# Minibinder mutations against ascidian vacuolar protein-sorting-associated protein 25

The binder covered a surface near the N-terminus of the target, ascidian vacuolar protein-sorting-associated protein 25. This surface comprised a helical stretch rich in aromatic residues and prolines, a polar loop and one face of the following helix. The 71-residue minibinder met it with two helices. All structures and binding effects described here were computed, not measured.

Target sequence: MGTTSNFRWPWQYDFPPFFTMQKNADTRFKQTEAWCSLILDYHNHHKLFRLRVTDVLASPLFYNKAIDRRLTKPDVIEILSILHKKGNIEWEDKEKTVCKVFWKTPAQWSDIIFKWVNQSGLNNTVCTLHEITNGPHSSDQEFYALDDQILMQAIQILQASGKAELMGTEGVKFFT

Starting binder: MSRRERRRERREEIRELVREMRPYVRRLIRRVRRRGELSEEKVEEIYREARSGLREYFGVPEEELEELRRR

Here is the predicted structure of the unmutated complex.
Amino acid sequence: MGTTSNFRWPWQYDFPPFFTMQKNADTRFKQTEAWCSLILDYHNHHKLFRLRVTDVLASPLFYNKAIDRRLTKPDVIEILSILHKKGNIEWEDKEKTVCKVFWKTPAQWSDIIFKWVNQSGLNNTVCTLHEITNGPHSSDQEFYALDDQILMQAIQILQASGKAELMGTEGVKFFT
Amino acid sequence: MSRRERRRERREEIRELVREMRPYVRRLIRRVRRRGELSEEKVEEIYREARSGLREYFGVPEEELEELRRR
């Protein structure tokens, strides 16, 4: 897990019409759902928490060089807007040039982090948020280098259930 | 747009998708042959996956997929 072997592309990635947004509403819905899944799987595989639209338009994600097919910028923005409505992305600017990508929900992250804290014997101690995502003891965990906003949302979920308490601006205490 | 126009547009869209699947299947078969893995079972698998994909991801009805069952 975590090794960057070749990304396994779905069959439709090599089917040229997948790169032509279909006119029929039912077909377009299924097509865009498949693109949404592919975007999230791609970012999860490469551990990319952020997406810059101009960069991804040139990347293998939206440009299949083997069949000379690519999505246009308007197509990509339409698909990202669907992911935004689903809660899987958050735009960082009003011009929609960069967004954060959430292939796991904050609740899923909260469960993973809480389990790790208990297994590591860190419950009932104060940790910094930095130690959780960037410390030496978490370097092999899925949440390593997790975006700060996503981490905060995960901690807030734990706090709401009595499993954690934020301490000042940068600290958190976990409870069993 | 009228209901009749939407149905005609949908039918034309479906026919184009099925038509484009043939060169895609041919490309896959050529890749498998080049690797020395070609067999009747592998060809049937490729056609089956193509039909399943058109149905699942593009909503192509089963009756339009019959052309992709012949050899």

Each mutant was made from the best design so far and compared with it. Mutations always refer to the binder.

Mutant 1. R10K, L17M and E56L were combined. In helix 1, R10 had touched target N24 and hydrogen-bonded to T27, and L17 had rested on target P17; in helix 2, E56 had grazed target K30. Predicted binding was far weaker. No reliable pose emerged, leaving the cause unclear.

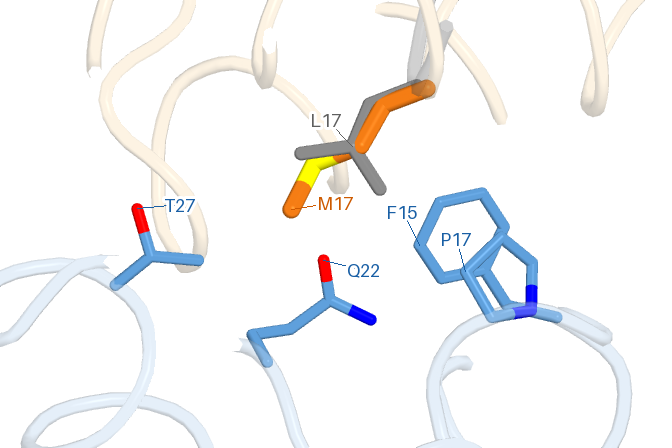
L17M near target F15, P17, Q22 and T27, with the old side chain gray, the new one orange and target residues blue. Dashes in these pictures mark polar contacts in a single prediction; the description keeps to bonds found in a majority of the models.

Mutant 2. R10Y came with M21Y and F58M. R10 had met target N24 and T27, M21 had covered target W11 and F15, and F58 had sat among target F15, P17, F18, Q22 and T27. The mutant was predicted to bind much more weakly and could not be placed with confidence. Losing the ring at 58 or crowding position 21 may have contributed.

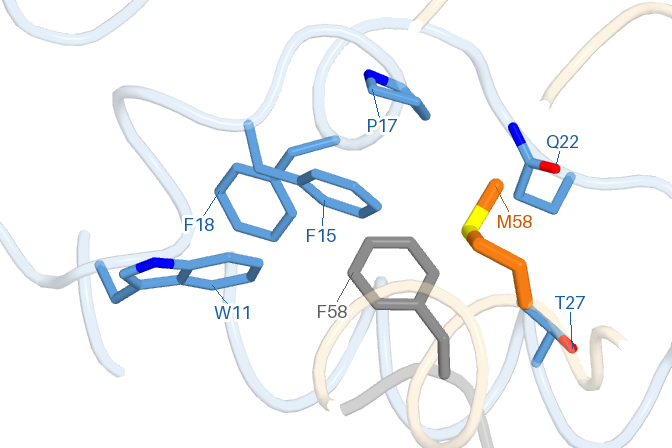
F58M beside target F15, P17, F18, Q22 and T27.

Mutant 3. E20I, Y57W and F58L altered the contact with target P17 (E20), the packing on target W11, Q12 and A34 (Y57), and the site around target F18 (F58). The combination was predicted to bind more tightly and became the best design so far. The pose shifted: I20 lay on target P16, P17 and T20, while W57 spread across target W11, Q12, F15, F18, T27 and Q31. L58 only brushed target T27, so the large indole may have taken over part of the old phenylalanine's role.

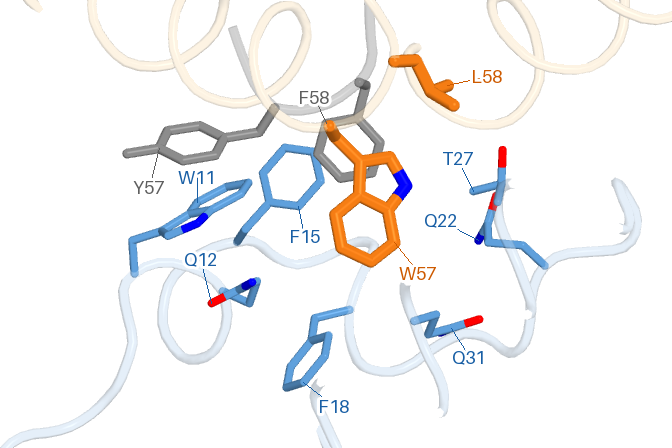
Y57W and F58L near target W11, F15, F18 and Q31, with the old binder overlaid on the new pose.

Mutant 4. E9D, E13N and L54H replaced a glutamate skimming target N24, another touching N24 and hydrogen-bonded to target T27, and a leucine against target F15. Modelled binding weakened sharply, with no dependable pose. A polar histidine may have suited the hydrophobic F15 contact poorly.

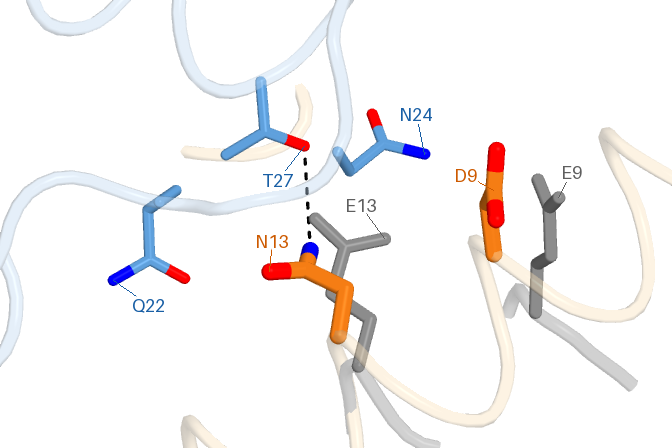
E13N and E9D near target Q22, N24 and T27.

Mutant 5. M21L, W57I and L58Q changed the methionine over target F15, P16 and P17, the tryptophan spanning target W11 to Q31, and the leucine at the edge of target T27. This set was predicted to bind far more weakly. Its placement was uncertain, but isoleucine probably could not replace the broad indole surface.

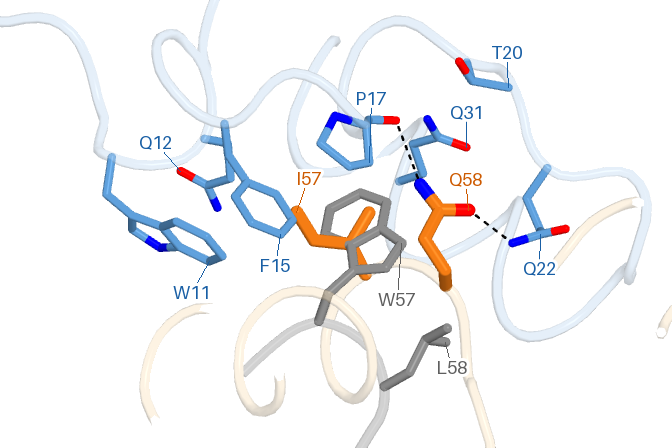
W57I and L58Q near target W11, F15, Q22 and Q31.

Mutant 6. E13L, I20T and M21V all fell in helix 1, where E13 had engaged target N24 and T27, and I20 and M21 had shared target P16 and P17. Much weaker binding was predicted, without a credible pose. Leucine could not make the glutamate's hydrogen bond, and the smaller, β-branched pair may have covered the prolines poorly.

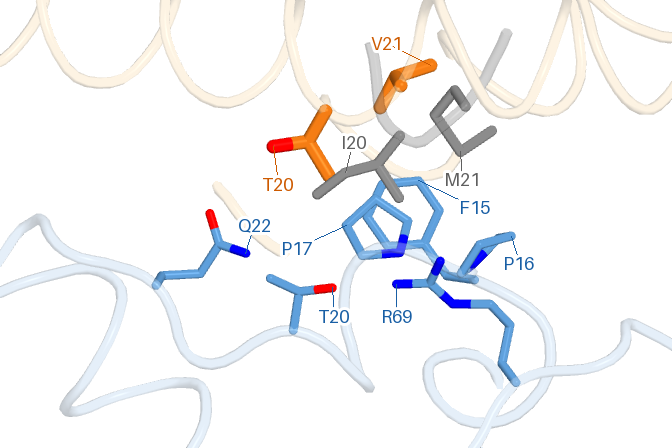
I20T and M21V near target F15, P16, P17 and T20.

Mutant 7. L17A, M21F and E56S affected residues touching target P17 (L17), F15 through P17 (M21) and W11 (E56, also by a hydrogen bond). The mutant was predicted to bind far more weakly. No trustworthy pose was found; shortened side chains or a rigid ring at 21 could have spoiled the fit.

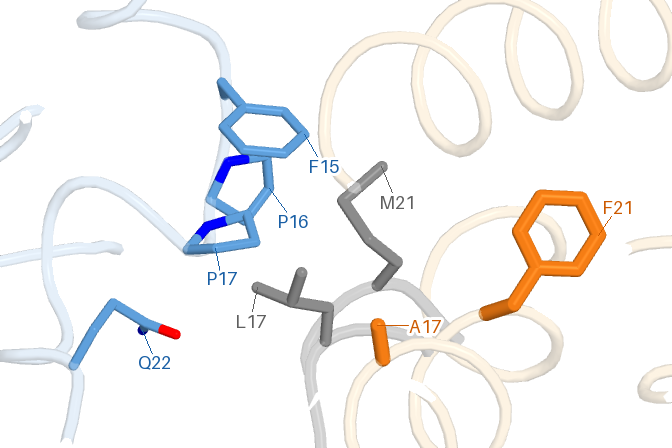
M21F and L17A near target F15, P16 and P17, with the mutant overlaid on the earlier design's pose.

Mutant 8. E9Q, E13N and G53N put amides where E9 had grazed target N24, E13 had met target N24 and T27, and G53 had barely reached target W11 and F15. Predicted binding was essentially unchanged, and the set was not kept. Q9 and N13 preserved the old contacts, while N53 packed on both target rings. This tolerance of E13N suggested that E9D or L54H lay behind the loss in mutant 4.

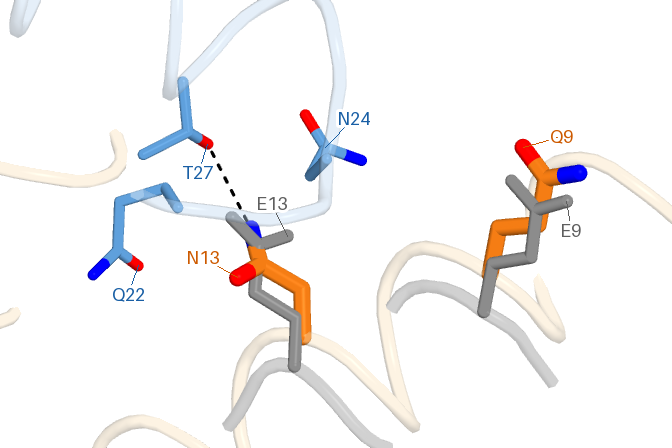
E13N and E9Q beside target Q22, N24 and T27.

Mutant 9. E13T, Y24N and W57K replaced the hydrogen-bond partner of target T27, a helix 1 tyrosine on target P16 and I67, and the tryptophan across target W11, F15 and F18. The model predicted much weaker binding and gave no firm pose. Exchanging two rings for polar side chains plausibly removed too much hydrophobic packing.

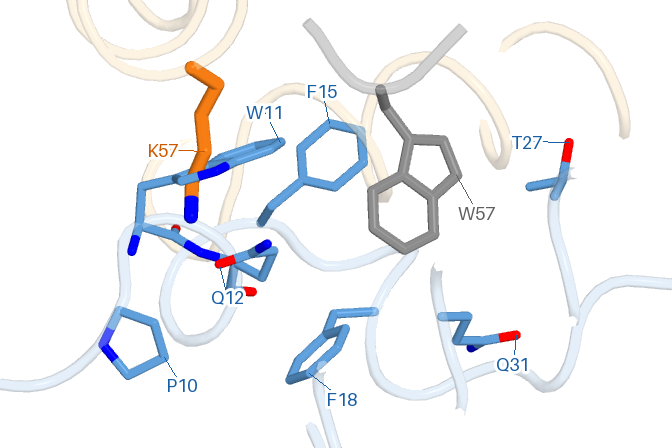
W57K near target W11, F15 and F18, with the mutant overlaid on the earlier design's pose.

Mutant 10. L58Y alone changed the leucine that had just reached target T27. It was predicted to bind more tightly and was carried forward. Y58 packed against target F15, P17, Q22 and T27 and hydrogen-bonded to the backbone of F18, apparently filling a partly polar site that leucine had left open. Binder E9 also gained a salt bridge to target K23, although binder E13 lost its bond to T27.

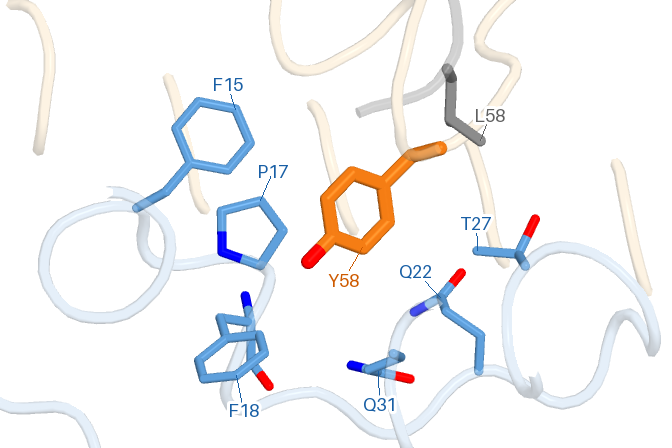
L58Y among target F15, P17, F18, Q22 and T27.

Mutant 11. P23G replaced a helix 1 proline with no lasting target contact. The mutant was predicted to bind more weakly. G23 made no steady contact either, but binder I20 left target T20 and binder Y24 lost a hydrogen bond to the target D14 backbone, while helix 2 gained contacts. Flexible glycine may have loosened the local helix geometry.

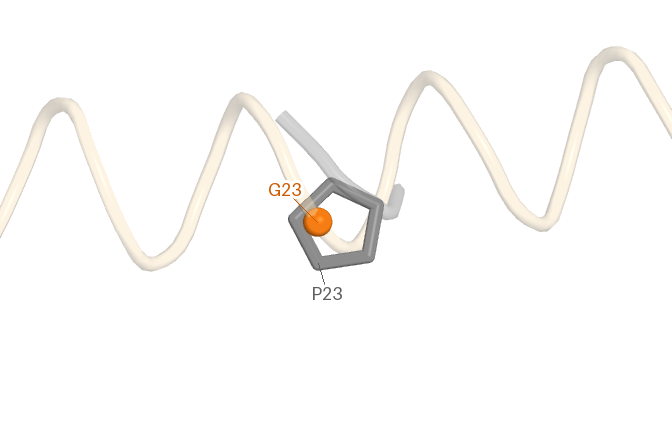
P23G, with no target residue close enough to be drawn.

Mutant 12. S52A changed a helix 2 serine that had no steady contact with the target. Computed binding stayed about level, and serine was retained. A52 also stayed clear of the target, which probably explained the indifference.

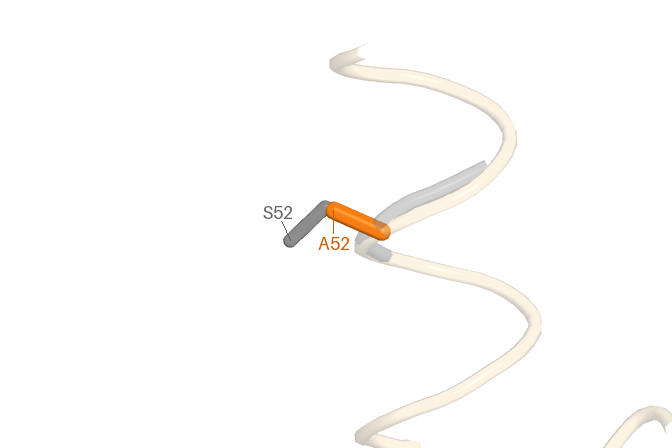
S52A, with no target residue within drawing range.

Mutant 13. R10S, E13W and W57I were made together. R10 had engaged target Q22 and N24, E13 target Q22 and K23, and W57 target W11 and K30. Binding was predicted to be far weaker, and the pose was unresolved. As in mutants 5 and 9, the loss accompanied removal of the ring at 57, though other mutations confounded each case.

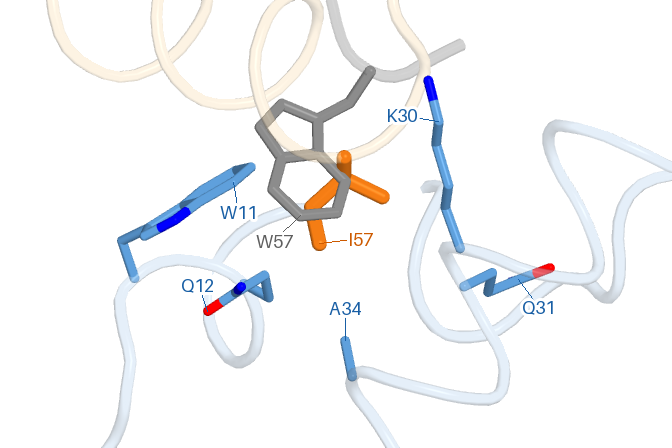
W57I near target W11, Q12, K30, Q31 and A34.

Mutant 14. I20E restored the starting glutamate, alongside G53H and W57F. I20 had touched target P16, T20 and R69, G53 had skimmed target F15, and W57 had met target W11 and K30. Tighter binding was predicted, making this the best design so far. E20 packed on target F15 and P17, H53 both packed on and hydrogen-bonded to target W11, and F57 fitted among target W11, Q12, K30, Q31 and A34. The two new rings may have enclosed W11 better, but no mutation was tested alone.

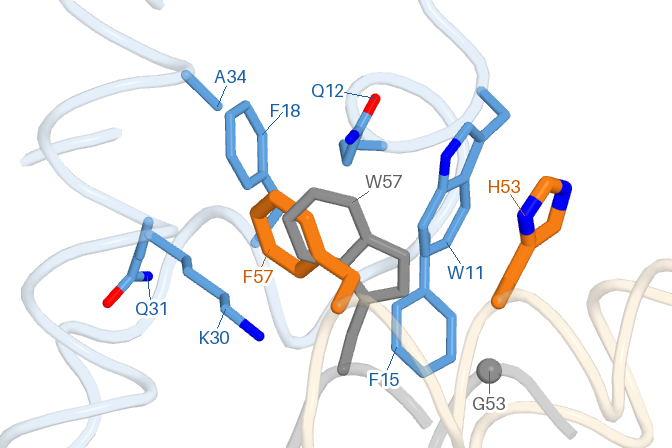
W57F and G53H near target W11, Q12, K30, Q31 and A34.

Mutant 15. E9D, R10H and H53L changed the residues salt-bridged to target K23, resting on target N24 and hydrogen-bonded to target W11, respectively. The mutant was predicted to bind much more weakly. H10 added a hydrogen bond to N24, but the shorter D9 lost K23, and L53 packed on W11 without bonding to it. Those polar losses may have outweighed the gain.

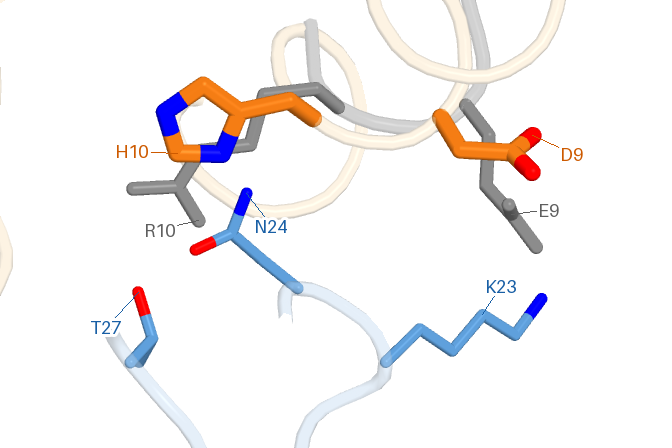
R10H and E9D near target K23, N24 and T27.

Mutant 16. R31E, V32A and E56D involved an arginine barely touching target D14, a valine without steady target contact, and a glutamate whose backbone bonded to target K30. Predicted binding hardly moved, and the set was not adopted. E31 and A32 made no steady contact, while D56 kept the backbone bond, which presumably did not need the longer side chain.

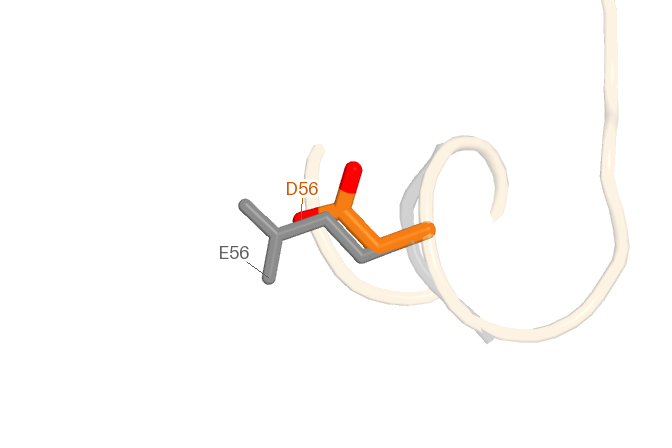
E56D, with no target residue near enough to be shown.

Mutant 17. R10S, E13P and Y24L replaced residues on target N24 (R10), the backbone of target K23 and N24 (E13), and target D14 and F15 (Y24). The prediction was for far weaker binding. L24 kept its partners, but S10 and P13 lost theirs, and binder E9 parted from target K23. Proline may have distorted helix 1 as well as removing its hydrogen bonds to the loop.

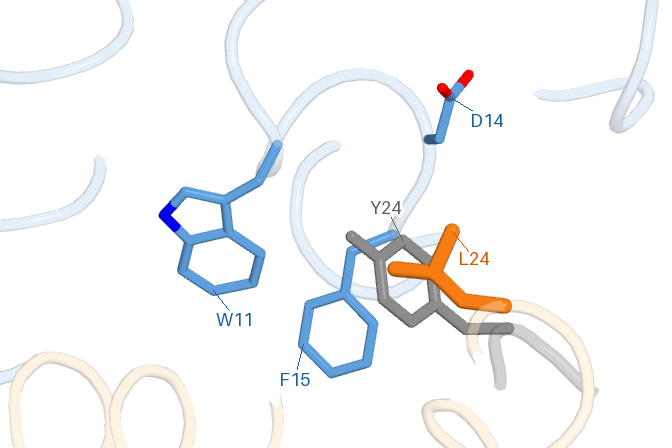
Y24L beside target W11, D14 and F15.

Mutant 18. R10E reversed the charge of the residue lying against target N24. It was predicted to bind about as tightly as before and was not kept. E10 still packed on N24, suggesting that this contact did not require a positive charge.

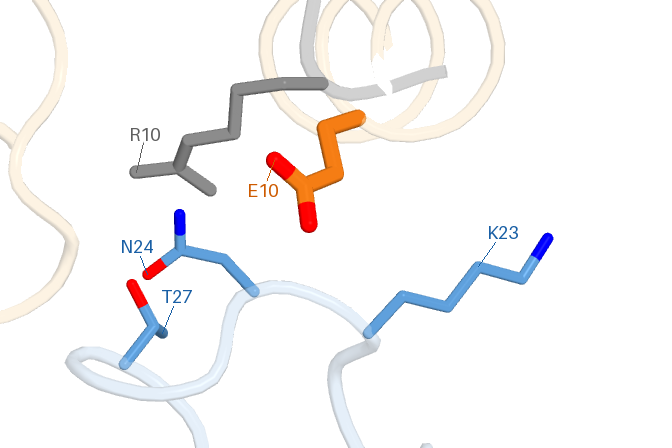
R10E near target K23, N24 and T27.

Mutant 14 was the best design overall. It differed from the start by G53H, Y57F and F58Y, had a confidently modelled interface and was predicted to bind far more tightly.

Final binder: MSRRERRRERREEIRELVREMRPYVRRLIRRVRRRGELSEEKVEEIYREARSHLREFYGVPEEELEELRRR

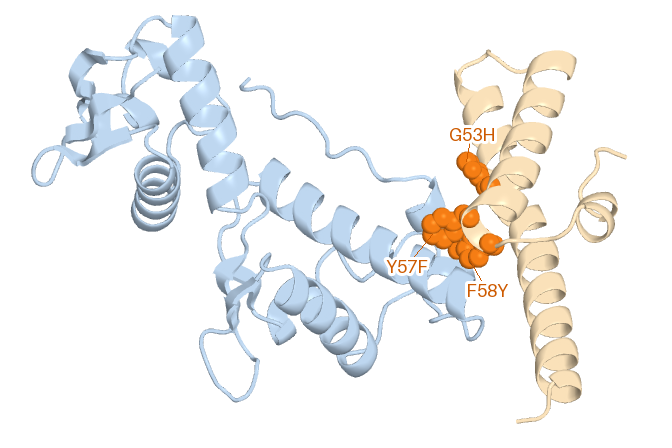
The final complex, with the target pale blue, the binder pale orange and side chains differing from the start as orange spheres.

The predictions favored close packing around target W11 and F15, with polar contacts at the edges. Binder position 58 gave the clearest evidence, since tyrosine beat leucine as a single mutation. An aromatic ring at 57 and histidine at 53 were favored in combination. Binder L17, E20, M21, Y24 and L54 covered target F15, while E9 and E13 held the loop at target K23 and N24. The predictions argued against glycine at 23 and, less directly because mutations were grouped, against non-aromatic residues at 57, aspartate at 9, proline at 13 and replacing M21. Positions 10, 31, 32, 52 and 56 each tolerated a substitution with little predicted effect.